# Mutations in a minibinder for pimeloyl-ACP methyl ester esterase

The starting design is a 76-residue minibinder that lays its first helix across pimeloyl-[acyl-carrier protein] methyl ester esterase from Ectothiorhodospira. All structures and binding outcomes here are computed, not measured.

Target: MQAGVLKTKSGKGGCPLVTLIHGWGLNAGVWDDLVPALQDAGPVRAVDLPGHGRLAGEGSLGELDEVADRVVAAAQAPDVDSPESDALTLIGWSLGALVAIRAASRHPDRVQKVILVAGTPRFVQGEGWPQAMRGPVLDAFAQGLAANYRTTLNRFLALQFHGLDNAQDALRGLRARLLSDPPAEQALHEGLDWLRHLDLRDELAALECPVHAILGEYDTLVPAGVGEQLRALRPDMKTPVIERAGHAPFLSRPQAFEETLRSLLHD

Starting design: GKEEVSKEDVLDLKFKVELAISIAERKGDKEAIELLKKLKEMLKEGKANELEGYFKVHSRDPRLYRSIFLDESIYQ

Predicted starting complex, target first:
Amino acid sequence: MQAGVLKTKSGKGGCPLVTLIHGWGLNAGVWDDLVPALQDAGPVRAVDLPGHGRLAGEGSLGELDEVADRVVAAAQAPDVDSPESDALTLIGWSLGALVAIRAASRHPDRVQKVILVAGTPRFVQGEGWPQAMRGPVLDAFAQGLAANYRTTLNRFLALQFHGLDNAQDALRGLRARLLSDPPAEQALHEGLDWLRHLDLRDELAALECPVHAILGEYDTLVPAGVGEQLRALRPDMKTPVIERAGHAPFLSRPQAFEETLRSLLHD
Amino acid sequence: GKEEVSKEDVLDLKFKVELAISIAERKGDKEAIELLKKLKEMLKEGKANELEGYFKVHSRDPRLYRSIFLDESIYQ
């Protein structure tokens, strides 16, 4: 053995796989600009939820437990030339936050960190949970979706690009791609049902891994004030707020979001 | 006016008004809350076609107007 001359490969066995989970009505393509920005820090994958993106042909979203299990399995499915990773960092945006929480709860041996992006364990107001959407907001949205799901989806996507310059070629292209590949209608209804009725606060509090959140100052769907409520559930949770960001902080403030995300990934 | 608002547009107005109420309450904007609750009542009464006219008489908030009546969700 030649001592002192050999160098070990760095980061291969100690780099967790970052898995990006999109929100309601979108697909893995929402992460197209973020994925390459993060790849110098380790392996990164973006998944489509059932009934969304490349999985739209499945026709439905399904049960949360099964979706959570599939996301973990997809994140760990190695290709022939990629090293396996035993550790996952789940980054769940909006609806994807519910998937990330459930996945971490069901797979504590596999999930080593959870980061909620504009996400919360409970999207609707309740006793002790004032920093959330009022139920009538979701009820009105669901009525619109039932009446005409394409129009309602298009209007919702416009909200996600609020405050963004639609004249920027990259953002116009992203929105067009997302609109041209819509999710299955049934998956949209099932996703709203999750947002309306799920309460994962006890699961969040009980997670064995570190959990953090990145919130948008101007988020009209998940109020930035939820950060204080989250820290009451988990005092060690960091909940930075991205100044002037909306419900998609990685789109509205990409540099500030990336810097914040990298800090939480290192922590 | 005389022109009817489509059922889809009525539902969209309901969503935008409910969302605006949530924002106004977080901001403590009492004048906006009062106006928006009146708009909500008008929608329940089937007066969607009168909503914009009523808003223009009773509000000077262009960000709220654009958020409700245009697809420019900029009321913050």

The binder's first helix runs from target Asn148 and Arg155, over Val137 and Phe141, to loops bearing Arg134 and Thr220. Its C-terminal loop reaches target Leu159 and Tyr218. Mutated positions always belong to the binder, and each mutant is built on the current lead, initially the starting design.

## Leu11 to Met, Phe15 to Gln, Ile74 to Gln, Gln76 to Leu

On the first helix, Leu11 rests against target Gln143 and Gly144, and Phe15 against Val137, Phe141 and Leu159. In the terminal loop, Ile74 grazes target His162 and Gln76 meets Tyr218. The mutant is predicted to underperform the current lead by a wide margin. It cannot be placed reliably; polar glutamine may suit the hydrophobic patch at position 15 poorly, but no mutation is isolated.

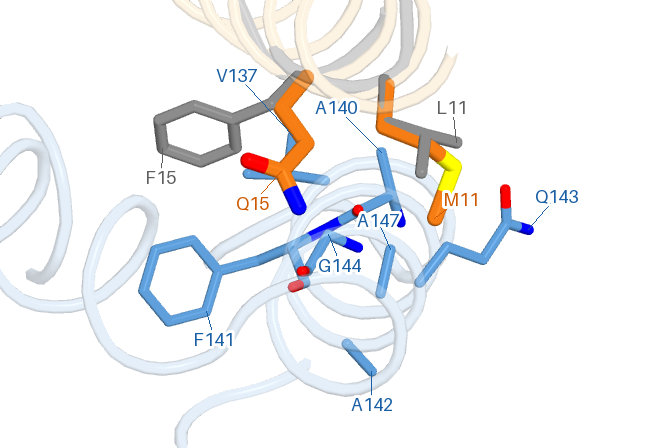
Phe15 to Gln and Leu11 to Met, overlaid on the earlier pose near target Val137, Phe141 and Gln143, with old side chains gray, new ones orange and target residues blue. In every panel, a dashed line is a polar contact in that particular model; a bond that most other predictions lack is treated as absent in the text.

## Ser22 to Trp

Ser22, on the first helix, brushes target Arg134 and Val137. Calculations indicate that tryptophan strongly disfavors complex formation. No dependable pose emerges, plausibly because the indole is too bulky for this site.

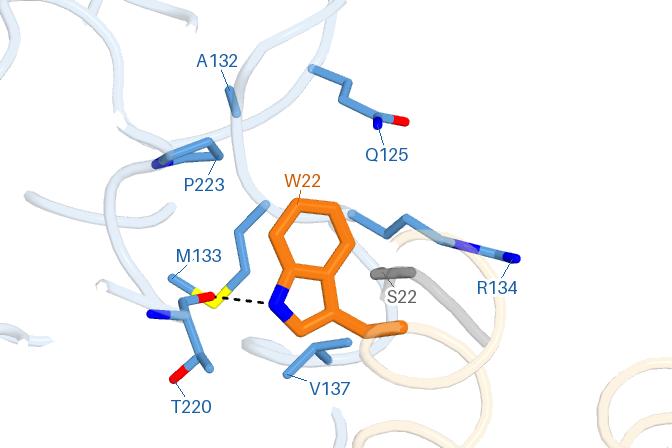
Ser22 to Trp near target Arg134, Val137 and Thr220.

## Leu11 to Glu, Phe15 to Val

Leu11 and Phe15 cover the target helix from Val137 to Gly144. The mutant will presumably bind on par with the current lead. The pose shifts: Glu11 meets target Ala147, Val15 meets Ala140 and Phe141, and binder Leu19 takes over Leu159, perhaps compensating for the missing ring. Binder Glu8 loses its hydrogen bond to target Asn148, and Asp9 its salt bridge to Arg155.

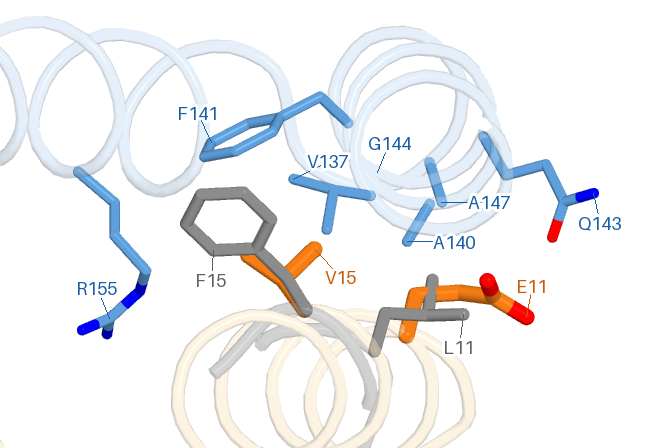
Phe15 to Val and Leu11 to Glu near target Ala140, Phe141 and Ala147.

## Lys14 to Tyr, Phe15 to Ile, Ile23 to Val, Glu72 to Tyr

Lys14 skims target Ala140, Phe15 covers the hydrophobic patch, Ile23 leans on Thr220, and Glu72 grazes His162. With these mutations, the modelled interaction is undermined. The pose is uncertain, so contacts offer no explanation.

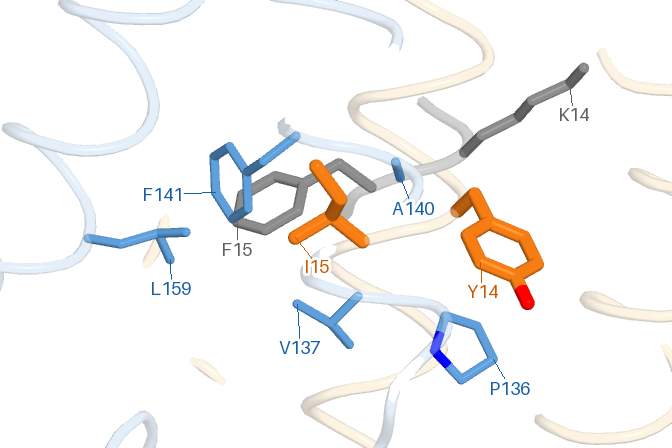
Phe15 to Ile and Lys14 to Tyr near target Val137, Ala140 and Phe141.

## Gln76 to Tyr

Gln76, the last residue, lies against target Tyr218. The mutant is predicted to perform like the current lead. Tyr76 keeps that contact and binder Ser22 settles against target Arg134, but a terminal ring seems to add little.

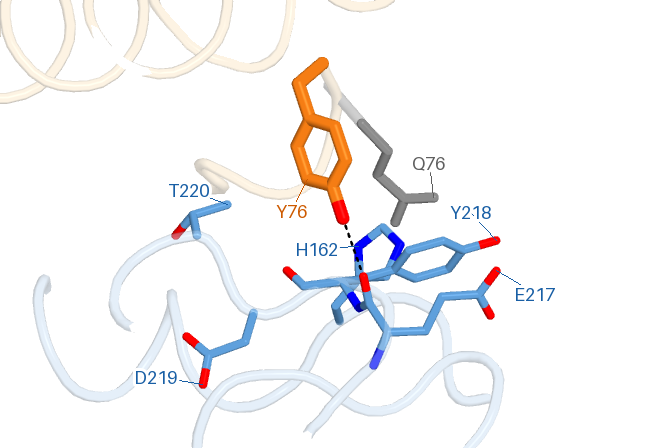
Gln76 to Tyr beside target Tyr218.

## Glu8 to Val, Leu11 to Ile, Lys14 to Arg, Phe15 to Ile

Glu8 hydrogen-bonds to target Asn148, Leu11 meets Gln143 and Gly144, Lys14 skims Ala140, and Phe15 covers the hydrophobic patch. Calculations indicate that the set is roughly neutral toward complex formation. Val8 touches target Asn148 without the hydrogen bond, Ile11 keeps Gly144, Arg14 brushes Gln143, and Ile15 meets Ala140 and Phe141. Binder Leu19 again reaches target Leu159, possibly offsetting losses such as the salt bridge from binder Asp9. Ile15 is thus tolerated in some combinations.

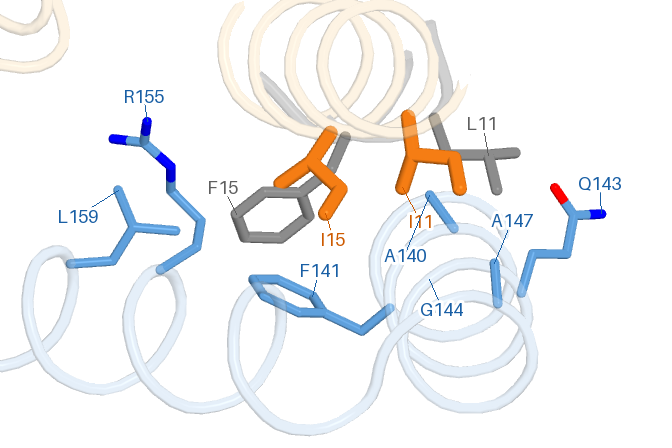
Phe15 to Ile and Leu11 to Ile near target Ala140, Phe141 and Gly144.

## Phe15 to Ser, Glu18 to Arg, Leu19 to Gln, Arg26 to Lys

Along the first helix, Phe15 contacts target Val137, Phe141 and Leu159, Glu18 contacts Pro136 and Val137, Leu19 meets Thr220, and Arg26 meets Pro223. The mutant will presumably bind far more weakly than the current lead. No reliable pose is found. Losing two hydrophobic side chains and adding positive charge near target Arg134 may both contribute.

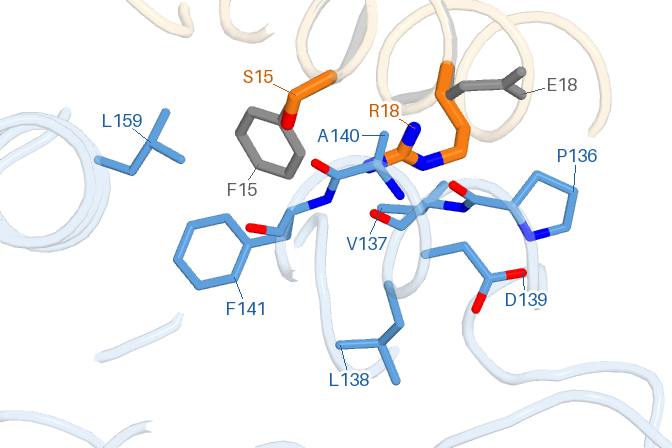
Phe15 to Ser and Glu18 to Arg, overlaid on the earlier pose near target Pro136, Val137 and Phe141.

## Asp12 to Phe, Glu25 to Trp

Toward opposite ends of the first helix, Asp12 forms a salt bridge with target Arg155, and Glu25 with Arg134. With these mutations, the modelled interaction is greatly reinforced, and the mutant becomes the current lead. Phe12 lies against target Arg155, binder Phe15 gains Phe156, and Trp25 only grazes Gln125 and Arg134. Phe12 is the likelier contributor, since a ring can stack on arginine and extend the hydrophobic patch, though neither mutation is tested alone.

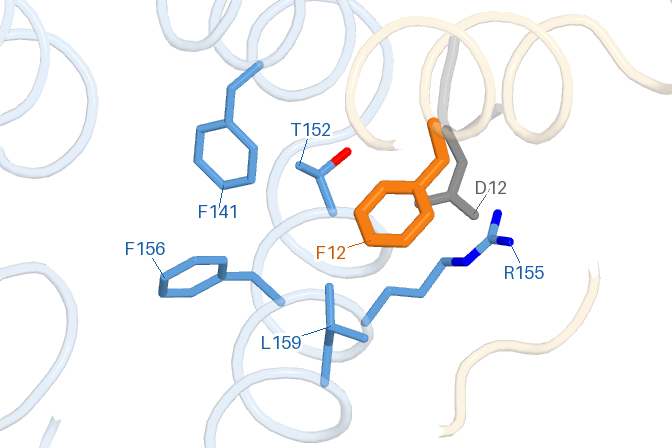
Asp12 to Phe near target Arg155, Phe156 and Leu159.

## Ser22 to Asp

Ser22 now touches target Arg134 and hydrogen-bonds to its backbone. The mutant is predicted to outperform the current lead, and replaces it. Asp22 keeps both contacts and adds a salt bridge to the same arginine. Binder Glu18 gains a backbone hydrogen bond to that residue too, and Tyr75 reaches target Tyr218 and Thr220. A compact acid apparently supplies complementary charge without the crowding suspected for tryptophan.

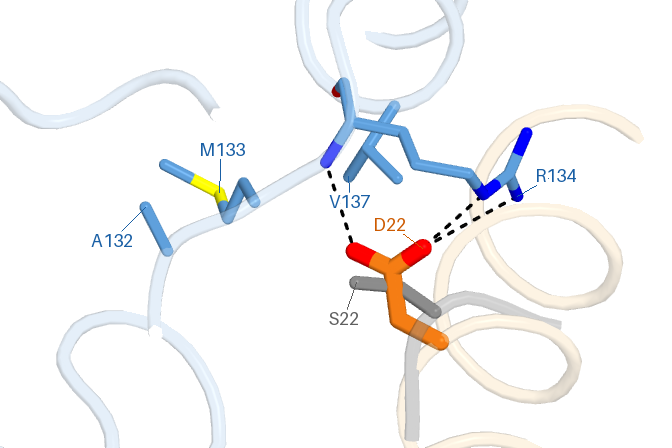
Ser22 to Asp beside target Arg134.

## Ile23 to Val, Trp25 to Glu, Ser67 to Ala, Ser73 to Pro

Ile23 leans on target Thr220, and loop residue Ser73 skims Leu159 and His162. Trp25 and Ser67, the latter on the fourth helix, make no lasting target contact. Calculations indicate that the set favors complex formation, and it is carried forward. Val23 keeps target Thr220, Glu25 restores the Arg134 salt bridge, and Pro73 sits more fully against Leu159 and His162. Ala67 stays off the interface. The restored charge or a stiffer loop may explain the gain, which also shows that Trp25 is dispensable.

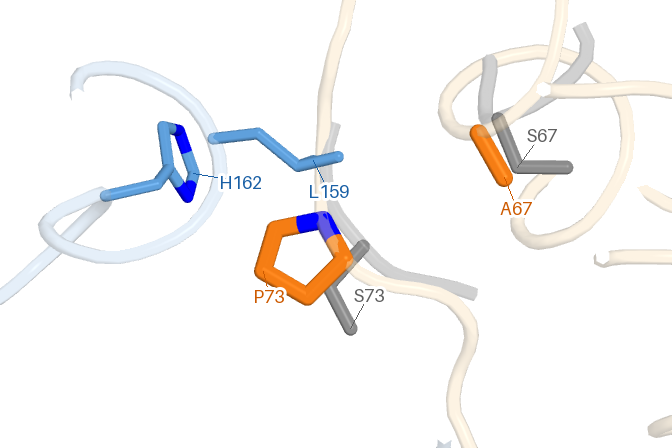
Ser73 to Pro and Ser67 to Ala, with target Leu159 and His162.

## Arg26 to Gly

Arg26 hydrogen-bonds to the backbone of target Thr220 and rests against Pro223. The mutant will presumably bind much more weakly than the current lead. Gly26 holds neither contact, and distant binder Phe12 loses target Phe156. Arginine probably anchors this end of the helix, which glycine may also destabilize.

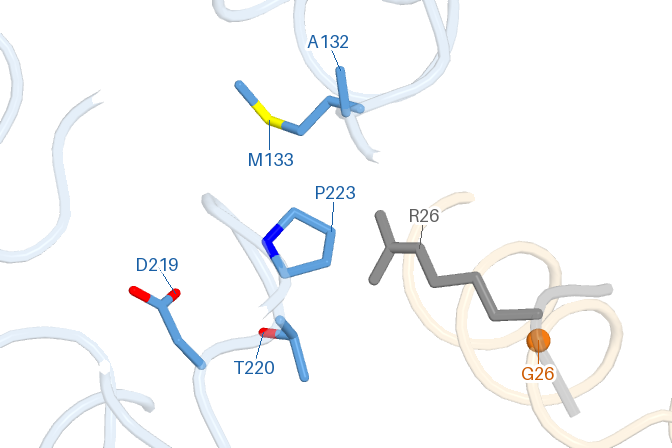
Arg26 to Gly near target Thr220 and Pro223.

## Lys14 to Arg

Lys14 makes only glancing contact with target Ala140. With arginine, the modelled interaction is essentially undisturbed. Arg14 brushes target Ala140 and Gln143, consistent with a peripheral site that accepts either base. Lys14 is retained.

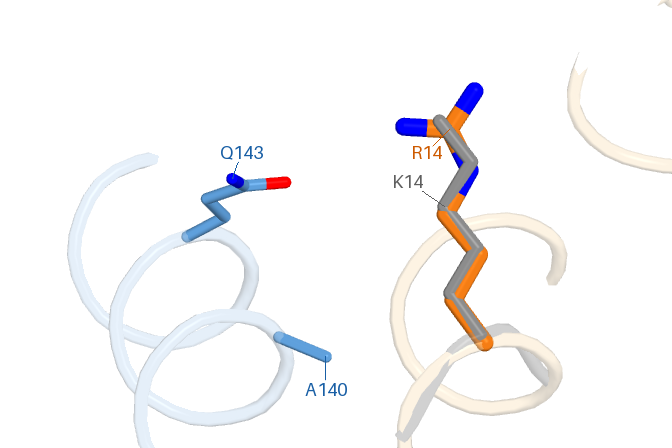
Lys14 to Arg near target Ala140 and Gln143.

## Glu18 to Ser, Arg26 to Gln

Glu18 engages target Arg134 through a salt bridge and a backbone hydrogen bond, and touches Pro136 and Val137. Arg26 holds target Thr220 and Pro223. The mutant is predicted to fall far short of the current lead. Its placement is unreliable. Serine cannot form the salt bridge and glutamine lacks arginine's reach, so either could be responsible.

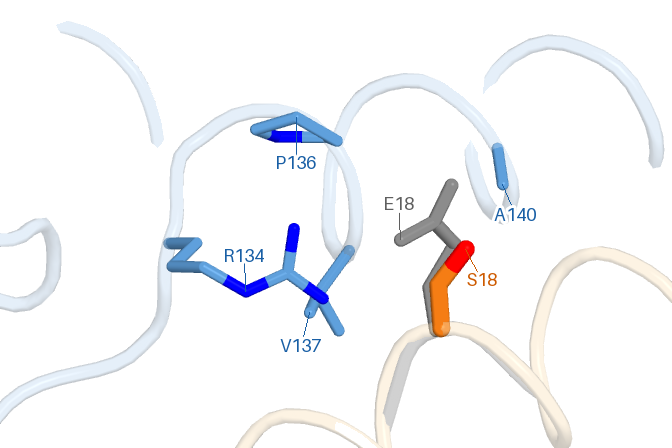
Glu18 to Ser, overlaid on the earlier pose near target Arg134, Pro136 and Val137.

## Phe15 to Leu, Arg26 to Glu, Glu72 to Gln, Tyr75 to Phe

Phe15 covers target Val137, Ala140 and Phe141, and Arg26 holds Thr220 and Pro223. In the terminal loop, Glu72 meets target His162 and Tyr75 meets Tyr218. Calculations indicate that the set strongly disfavors complex formation. No trustworthy pose results. Glu26 is a plausible cause, since it cannot donate arginine's hydrogen bond, but the other mutations are not cleared.

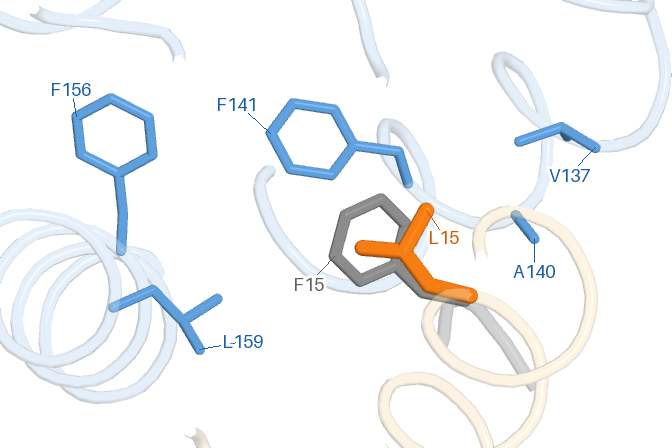
Phe15 to Leu near target Val137, Ala140 and Phe141.

## The resulting design

The best design carries Asp12 to Phe, Ser22 to Asp, Ile23 to Val, Ser67 to Ala and Ser73 to Pro. It is predicted to bind far better than the start, with a confidently modelled interface.

Final design: GKEEVSKEDVLFLKFKVELAIDVAERKGDKEAIELLKKLKEMLKEGKANELEGYFKVHSRDPRLYRAIFLDEPIYQ

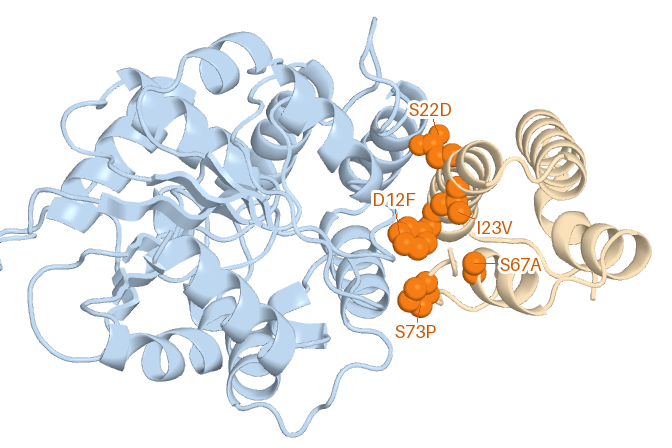
The final complex, with the target pale blue, the binder pale orange and side chains that differ from the start as orange spheres.

## What this target wants from a binder

The predictions favor a helix with a hydrophobic center and charged flanks. Binder Phe12 covers target Arg155 and Phe156, while Phe15 and Leu19 cover the surface around Val137, Phe141 and Leu221. Position 15 can accept valine or isoleucine, whereas polar residues there appear only in much poorer mutants.

Acids are favored at binder positions 18, 22 and 25, surrounding target Arg134, with Asp22 best supported because it is tested alone. Arg26 secures target Thr220 and Pro223. In the terminal loop, Pro73 against target Leu159 and His162 belongs to a favorable combination, while positions 14 and 76 tolerate the substitutions tried singly.

The predictions argue against bulk at position 22, against removing the acid at 18, and against replacing Arg26: every mutant lacking it fares far worse, although only glycine is tested in isolation.